Nanobody design against a NIL domain-containing protein

A loop isoleucine, lying beside a helical surface of mixed charged and nonpolar residues, marks the binding site on this target, a NIL domain-containing protein from Pseudomonadota. Every structure and outcome here reflects how a predictive model sees the interface, and none comes from an experiment.

Target sequence, possibly one domain of the full protein: MNFKECQEKTKSSIIKVSDKGSTHATFLNKENFSYTVVKFDGCVVKNAIACDWIIEKAGVGRLVVELKGSDVDHAAEQIAAALRFLQEKGLKDLKVAALIICSRYPSIDTKVQRIKQRLARDYRAPVTVKTDGRNLVFDKLLKF

Starting nanobody (VHH): EVQLVESGGGLVQAGGSLRLSCVASGITISSQLLAWYRQPPGNERDWVATIFRSYTTYADSVKGRFTVSRDNAKNTLYLQMNSLEPEDTATYYCWDLFTEIWGQGTLVTVSS

The predicted pose of the binder on its target:
Amino acid sequence: MNFKECQEKTKSSIIKVSDKGSTHATFLNKENFSYTVVKFDGCVVKNAIACDWIIEKAGVGRLVVELKGSDVDHAAEQIAAALRFLQEKGLKDLKVAALIICSRYPSIDTKVQRIKQRLARDYRAPVTVKTDGRNLVFDKLLKF
Amino acid sequence: EVQLVESGGGLVQAGGSLRLSCVASGITISSQLLAWYRQPPGNERDWVATIFRSYTTYADSVKGRFTVSRDNAKNTLYLQMNSLEPEDTATYYCWDLFTEIWGQGTLVTVSS
């Protein structure tokens, strides 16, 4: 499988990614900027050990997305694998960030803060954790 | 140079077992996301199993029969295949996500 073969380019007014269980994230794109959407788990790699999607907004940034993260530590490892993949491919020209959409927000803030600190340290990637992925603004997710 | 070399394939009767090995050089296997794929004769490559850190996952068709593991000291990935069926006949490949390198494959033939 090839990273280029797993991507689709779009200028749609709404950018949407989803999993098989109906969990999804949507990003507002009223100005029809160019996005590249990569299906990472299920195309670049098979089956559930890596994050679900990588989304690039052309010239702006890359977002690594894990949908349906029921175990925050597992989601962190899936995110780390995708971030490392980007580094190994030499894709370092844009800001990177991570998004975790989970069914329930983790009640233990120290675990989430530890994950944010680790990924910020290791990849310079801010991490956003949400229970609702609707109508996100992509550029806001790139900021710490 | 990164290389993955599979071995352990052969002819086995249905119900039998085989253990495949994939020896890595040029990378340290313990930090990699590694997978087994198989290509039945005349068909496309199908995913079999993946290992990353402490996590493993399997294709539905092999769950409960196949086990992926690794030995970090030997820099080797394993696939233990039990209760083999004729439908498991294929060339088996190991693959590394981060380098996107494939092994050359090892043939497994399961006879009735």

Numbering runs sequentially along each chain and follows no antibody scheme. In the starting model, the binder's CDR2 covers that isoleucine, Ile49, and reaches the target's His74, Glu77 and Ala81. CDR1 hydrogen-bonds to target Arg84, while CDR3 lies against target Phe85 and pairs with Lys89. All substitutions are in the binder. Each variant is built on and compared with the current lead, which at first is the starting design.

1. Thr50Asp is strongly disfavored by the calculation. In the current lead, CDR2 residue Thr50 rests against target Ile49, and with aspartate the model cannot place the binder reliably. A plausible reason is that a carboxylate pays heavily for giving up water beside a hydrocarbon side chain. Thr50 stays.

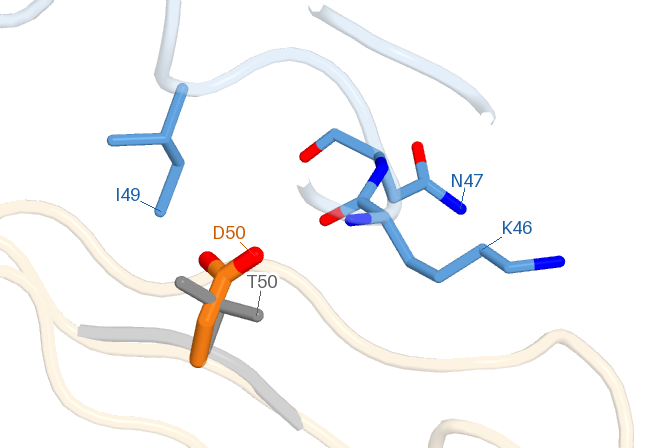
Thr50Asp overlaid on the earlier pose near target Lys46, Asn47 and Ile49, with the old side chain gray, the new one orange and target residues blue. Each close-up shows one of several predicted models, with close polar atoms joined by dashes; a bond that most other predictions lack is treated as absent in the text.

2. Thr57Ile is inferior by the score. This CDR2 threonine also leans on target Ile49, and the variant has no dependable pose. Isoleucine would seem a natural partner for another isoleucine, so the contacts do not explain the result. The starting design remains the current lead.

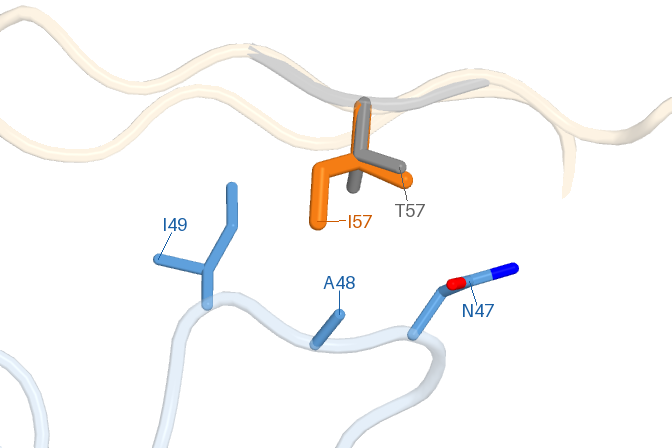
Thr57Ile overlaid on the earlier pose, beside target Asn47, Ala48 and Ile49.

3. Leu33Gln/Tyr55Leu is superior by a wide margin and becomes the current lead. In CDR1, Leu33 only grazes target Val45 and Ile49, whereas Gln33 packs against Ala48 and Ile49 and hydrogen-bonds to the Ile49 backbone. In CDR2, Leu55 keeps the tyrosine's contacts with target His74 and Glu77 and adds Ile49.

The pose shifts as well. The binder's Trp47 and Thr50 gain hydrogen bonds to the backbone of target Asn47, and its Leu97 trades target Phe85 for Val45. Binder Thr57 lets go of target Ile49, and binder Trp95 leaves Val45. The gain may come from satisfying the loop's backbone while covering its nonpolar side chains, but it cannot be assigned to either substitution alone.

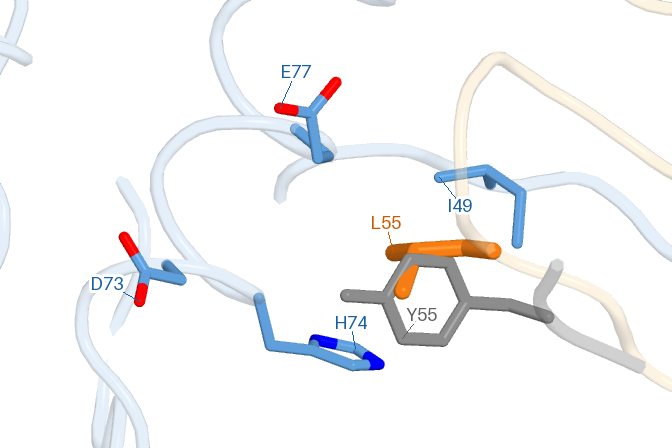
Tyr55Leu with target Ile49, Asp73, His74 and Glu77.

4. Leu97Phe leaves the score about level. This CDR3 leucine touches target Val45, and phenylalanine keeps that contact while extending to Phe85. The ring appears to fit, but the extra packing brings no clear benefit, and the current lead keeps Leu97.

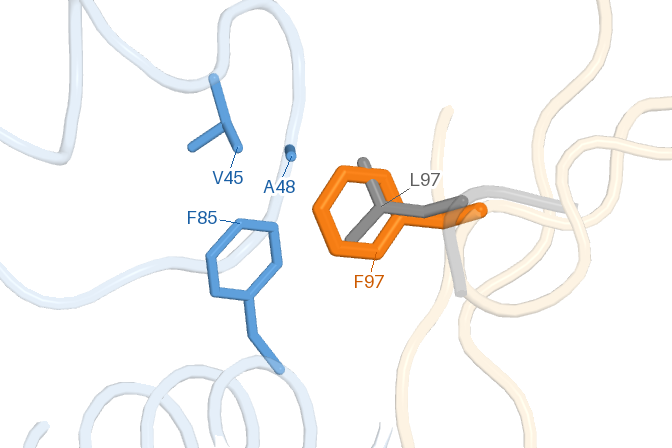
Leu97Phe with target Val45, Ala48 and Phe85.

5. With Gln33Ile, the design is far inferior by the score. Glutamine both packs on the target's Ala48 and Ile49 and bonds to the loop backbone, while the isoleucine variant has no trustworthy placement. An all-hydrocarbon side chain cannot make that hydrogen bond, which probably helps hold the shifted pose. Gln33 is retained.

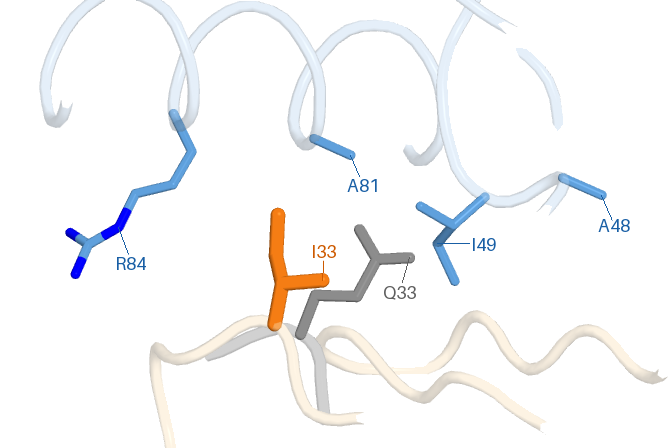
Gln33Ile with target Ala48, Ile49, Ala81 and Arg84.

6. The calculation heavily disfavors Phe52Ile. The CDR2 phenylalanine spans loop and helix, touching target Ile49, Ala80 and Ala81, and with isoleucine the binding mode becomes uncertain. Alanines leave a shallow surface that a broad ring can cover, and a shorter, branched side chain may fail to fill it. Phe52 stays.

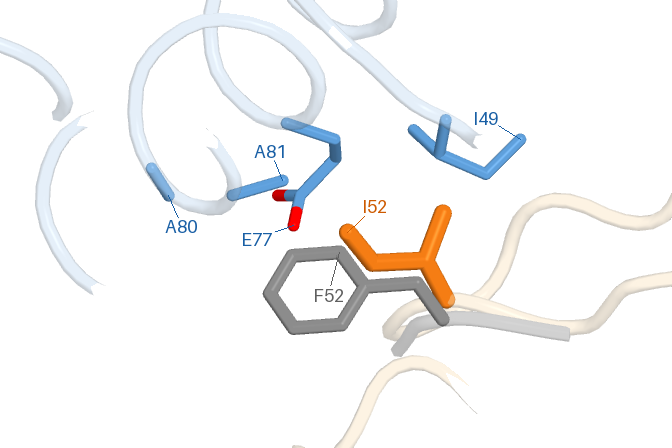
Phe52Ile overlaid on the earlier pose, among target Ile49, Glu77, Ala80 and Ala81.

7. Ser31His/Gln33Phe/Glu100Trp is much inferior by the score and is dropped. In the current lead, the backbone of CDR1 residue Ser31 bonds to target Arg84, Gln33 bonds to the target loop, and CDR3 residue Glu100 forms a salt bridge with target Lys89. The variant puts rings at all these sites and yields no reliable pose. Losing the glutamine's amide or the glutamate's charge could be responsible, as could the added bulk.

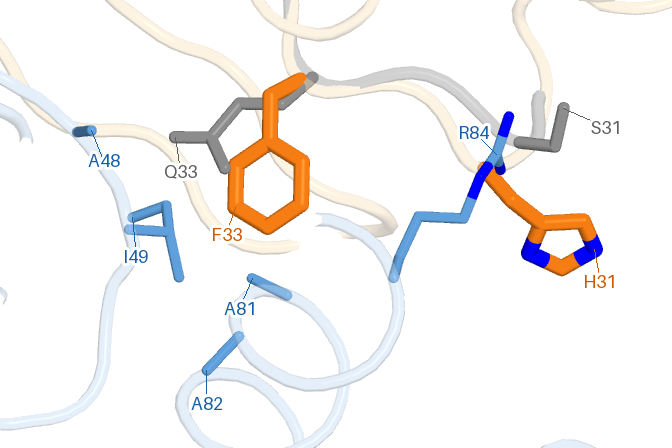
Gln33Phe and Ser31His overlaid on the earlier pose, near target Ala48, Ile49, Ala81 and Arg84.

8. Phe52Val is sharply disfavored by the calculation. The ring that covers target Ile49, Ala80 and Ala81 gives way to a side chain smaller even than isoleucine, and the model again cannot dock the binder with confidence. Together, these results suggest that hydrophobicity is insufficient here without the ring's reach or flat shape. The current lead is unchanged.

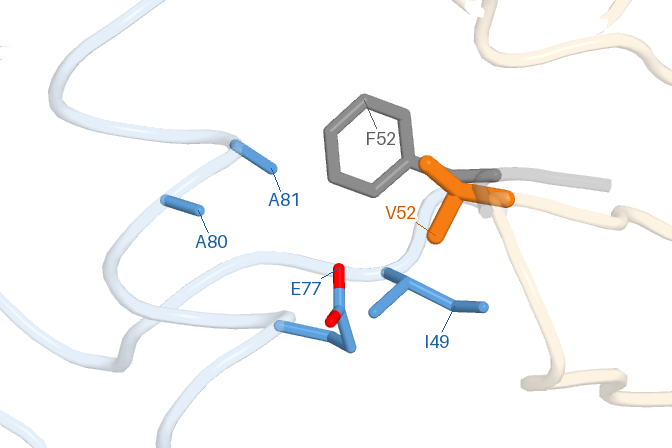
Phe52Val with target Ile49, Glu77, Ala80 and Ala81.

9. For Arg53Lys/Phe98Met, the score is far inferior. Arg53 in CDR2 forms a salt bridge with target Glu77, despite lying near the like charge of target Arg118. Phe98 in CDR3 rests on the target's Arg84, Phe85 and Glu88. Although both substitutions look conservative, no convincing pose survives. Lysine lacks arginine's broad hydrogen-bonding head and methionine lacks a rigid aromatic face, so either loss might matter. Neither substitution is kept.

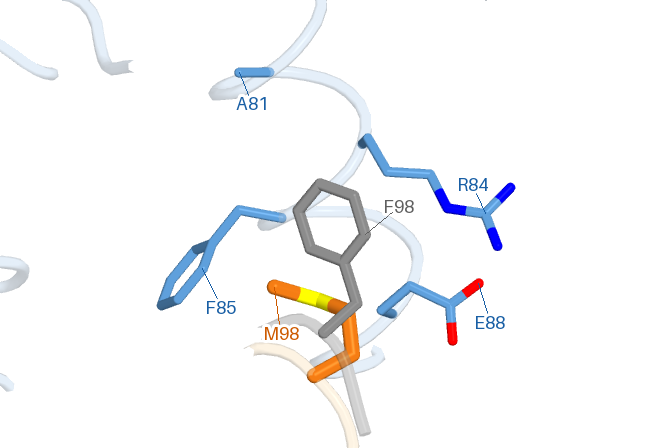
Phe98Met with target Ala81, Arg84, Phe85 and Glu88.

10. Gln33Val is disfavored by a large margin. The glutamine's contacts with target Ala48 and Ile49 give way to an unresolved interface. Valine is smaller than isoleucine and fares poorly too, which points toward the missing amide, or the lost reach, more than toward excess size. Gln33 stays.

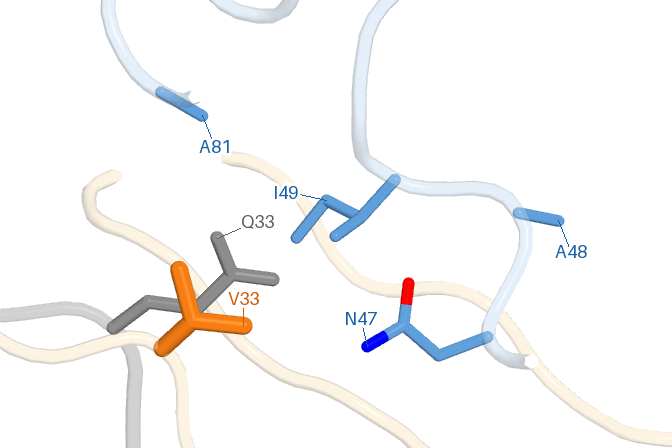
Gln33Val with target Asn47, Ala48, Ile49 and Ala81.

11. Ile51Val is favored by the calculation and gives the new current lead. Ile51 in CDR2 has no persistent contact with the target, and valine only brushes target Ile49. So faint a contact hardly explains the gain. Removing a methyl group may let the neighboring Thr50 and Phe52 of the binder settle differently.

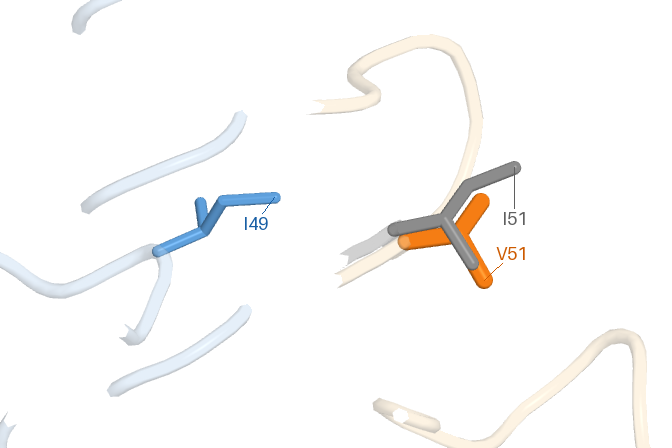
Ile51Val with target Ile49.

12. Leu55Arg/Phe98Trp proves greatly inferior by the score. Arg55 still lies against target His74 and Glu77 but loses the leucine's contact with Ile49. Trp98 keeps the packing on target Arg84, Phe85 and Glu88, and its backbone gains a hydrogen bond to Lys89. Uncovering part of Ile49 may be the cost, or the larger ring may fit less comfortably; the pair does not separate these possibilities. The current lead stands.

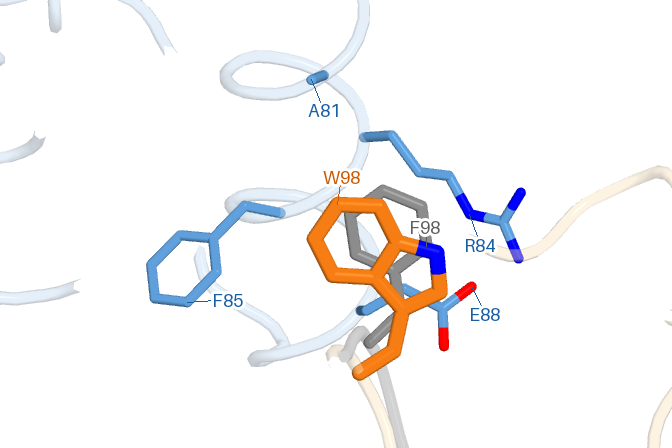
Phe98Trp with target Ala81, Arg84, Phe85 and Glu88.

13. The calculation strongly disfavors Ser31Gly/Leu97Lys/Phe98Ile. In the current lead, Ser31 bonds through its backbone to target Arg84, Leu97 touches target Val45 and Phe85, and Phe98 covers the adjoining helix surface. The variant cannot be placed with any certainty. Glycine may loosen CDR1, lysine brings charge to a nonpolar patch, and isoleucine removes an aromatic face. Any of these could contribute, and none is carried forward.

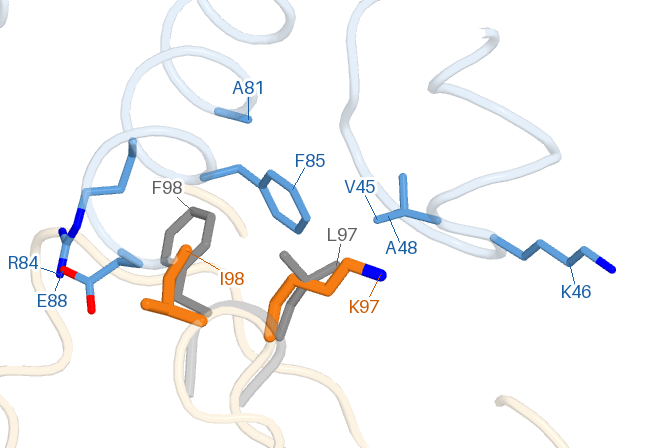
Leu97Lys and Phe98Ile overlaid on the earlier pose, near target Val45, Arg84, Phe85 and Glu88.

14. Gln33Leu/Phe52Tyr/Arg53Asn is also far inferior by the score and is set aside. It lacks a credible pose. Leucine cannot make the glutamine's bond to the backbone of target Ile49, tyrosine adds a hydroxyl where the ring meets target Ile49, Ala80 and Ala81, and asparagine cannot form a salt bridge with target Glu77. The result agrees with the other replacements of Gln33, so it says little about tyrosine or asparagine individually.

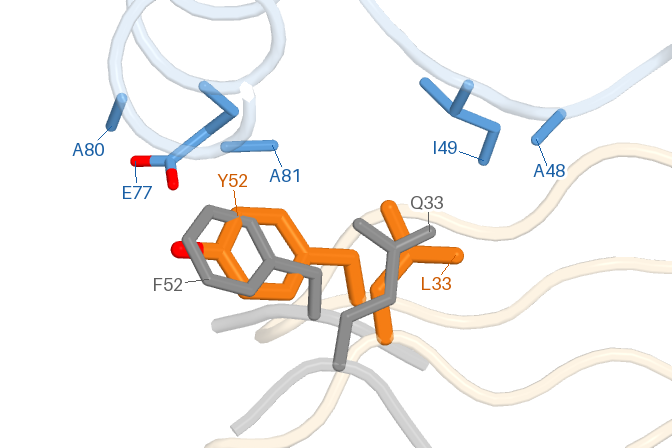
Phe52Tyr and Gln33Leu with target Ala48, Ile49, Glu77, Ala80 and Ala81.

15. Leu97Phe, now made alongside Val51, is neither favored nor disfavored by the calculation. Leucine already touches target Val45 and Phe85 in this background, and the ring adds Ala48. The patch seems to accept either nonpolar side chain, and Leu97 remains for now.

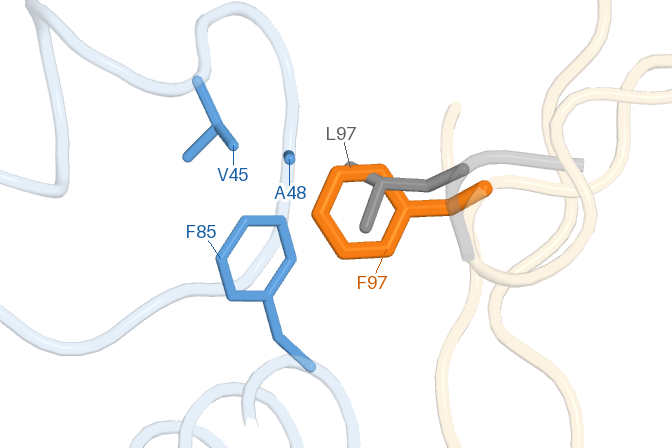
Leu97Phe in the Val51 background, with target Val45, Ala48 and Phe85.

16. Ser54Thr/Thr57Ile/Leu97Phe is superior by the score, and all three substitutions enter the current lead. In CDR2, Ser54 makes only glancing contact with target Glu77, whereas Thr54 hydrogen-bonds to it. Thr57 has no lasting target contact in this pose, but Ile57 packs on Ala48 and Ile49. Phe97 again spans target Val45, Ala48 and Phe85.

Because Leu97Phe alone is neutral, the gain likely involves the CDR2 substitutions, separately or in combination. Thr57Ile is disfavored in the starting design, so its effect may depend on the shifted pose or on the substitutions that accompany it.

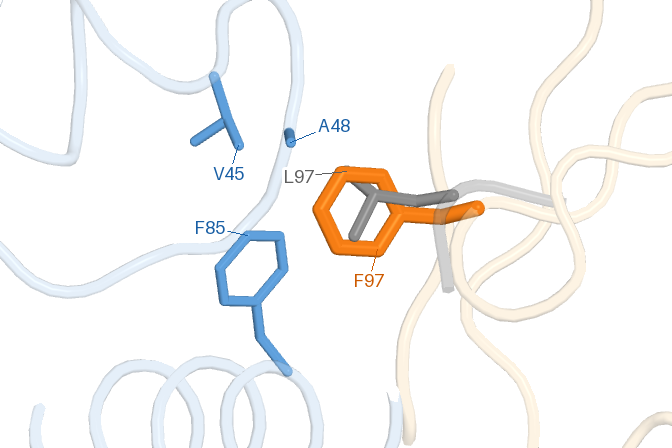
Leu97Phe in the three-substitution variant, with target Val45, Ala48 and Phe85.

17. Ser31Asp/Thr56Ala is roughly equivalent by the score and is not adopted. Asp31 keeps the hydrogen bond to target Arg84, as expected for a bond made by the binder's backbone, but its charge yields no salt bridge. Position 56 in CDR2 makes no consistent target contact with either side chain. Binder Thr54 loses its bond to target Glu77 without an evident penalty, which suggests that this bond is not essential.

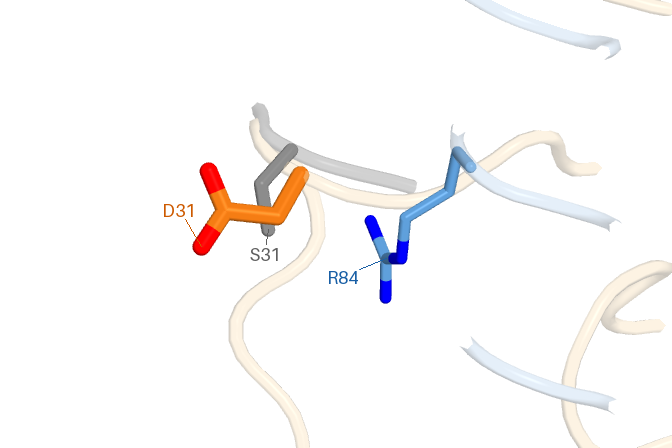
Ser31Asp with target Arg84.

The best design overall is variant 16, which carries Leu33Gln/Ile51Val/Ser54Thr/Tyr55Leu/Thr57Ile/Leu97Phe. It is far superior to the starting design by the score, and its interface is predicted with confidence.

Final sequence: EVQLVESGGGLVQAGGSLRLSCVASGITISSQQLAWYRQPPGNERDWVATVFRTLTIYADSVKGRFTVSRDNAKNTLYLQMNSLEPEDTATYYCWDFFTEIWGQGTLVTVSS

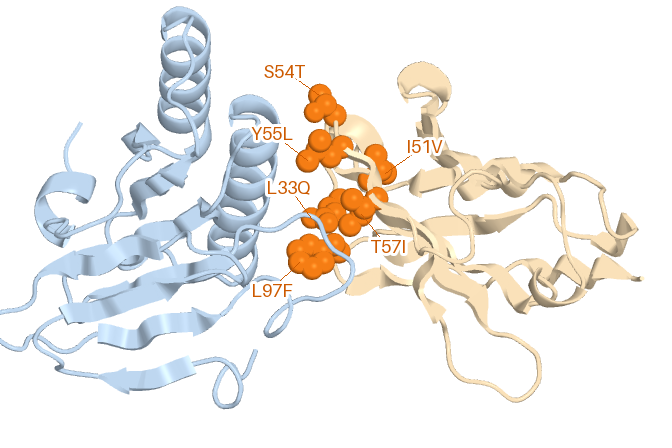
The final complex, with the target pale blue, the binder pale orange and side chains that differ from the start shown as orange spheres.

The predictions favor a binder that covers the side chain of target Ile49 while hydrogen-bonding to the backbone of its loop. The binder's Gln33 does both, Trp47 and Thr50 bond to the backbone of target Asn47, and Phe52, Leu55 and Ile57 supply nonpolar cover. The best-supported choices are glutamine at binder position 33 and phenylalanine at 52, with a gain also from valine at 51.

Along the target's helical surface, the favored designs keep Arg53 against Glu77, Phe98 over Arg84, Phe85 and Glu88, and Glu100 against Lys89, with CDR1 bonding to Arg84. These binder residues are never changed singly, so their individual importance is less certain. Binder position 97 accepts leucine or phenylalanine, and positions 31 and 56 tolerate aspartate and alanine together.

The predictions argue against aspartate at binder position 50, nonpolar replacements for Gln33 and small branched residues at 52. Charges at 55 or 97 and replacements for Phe98 appear only in disfavored combinations and call for caution.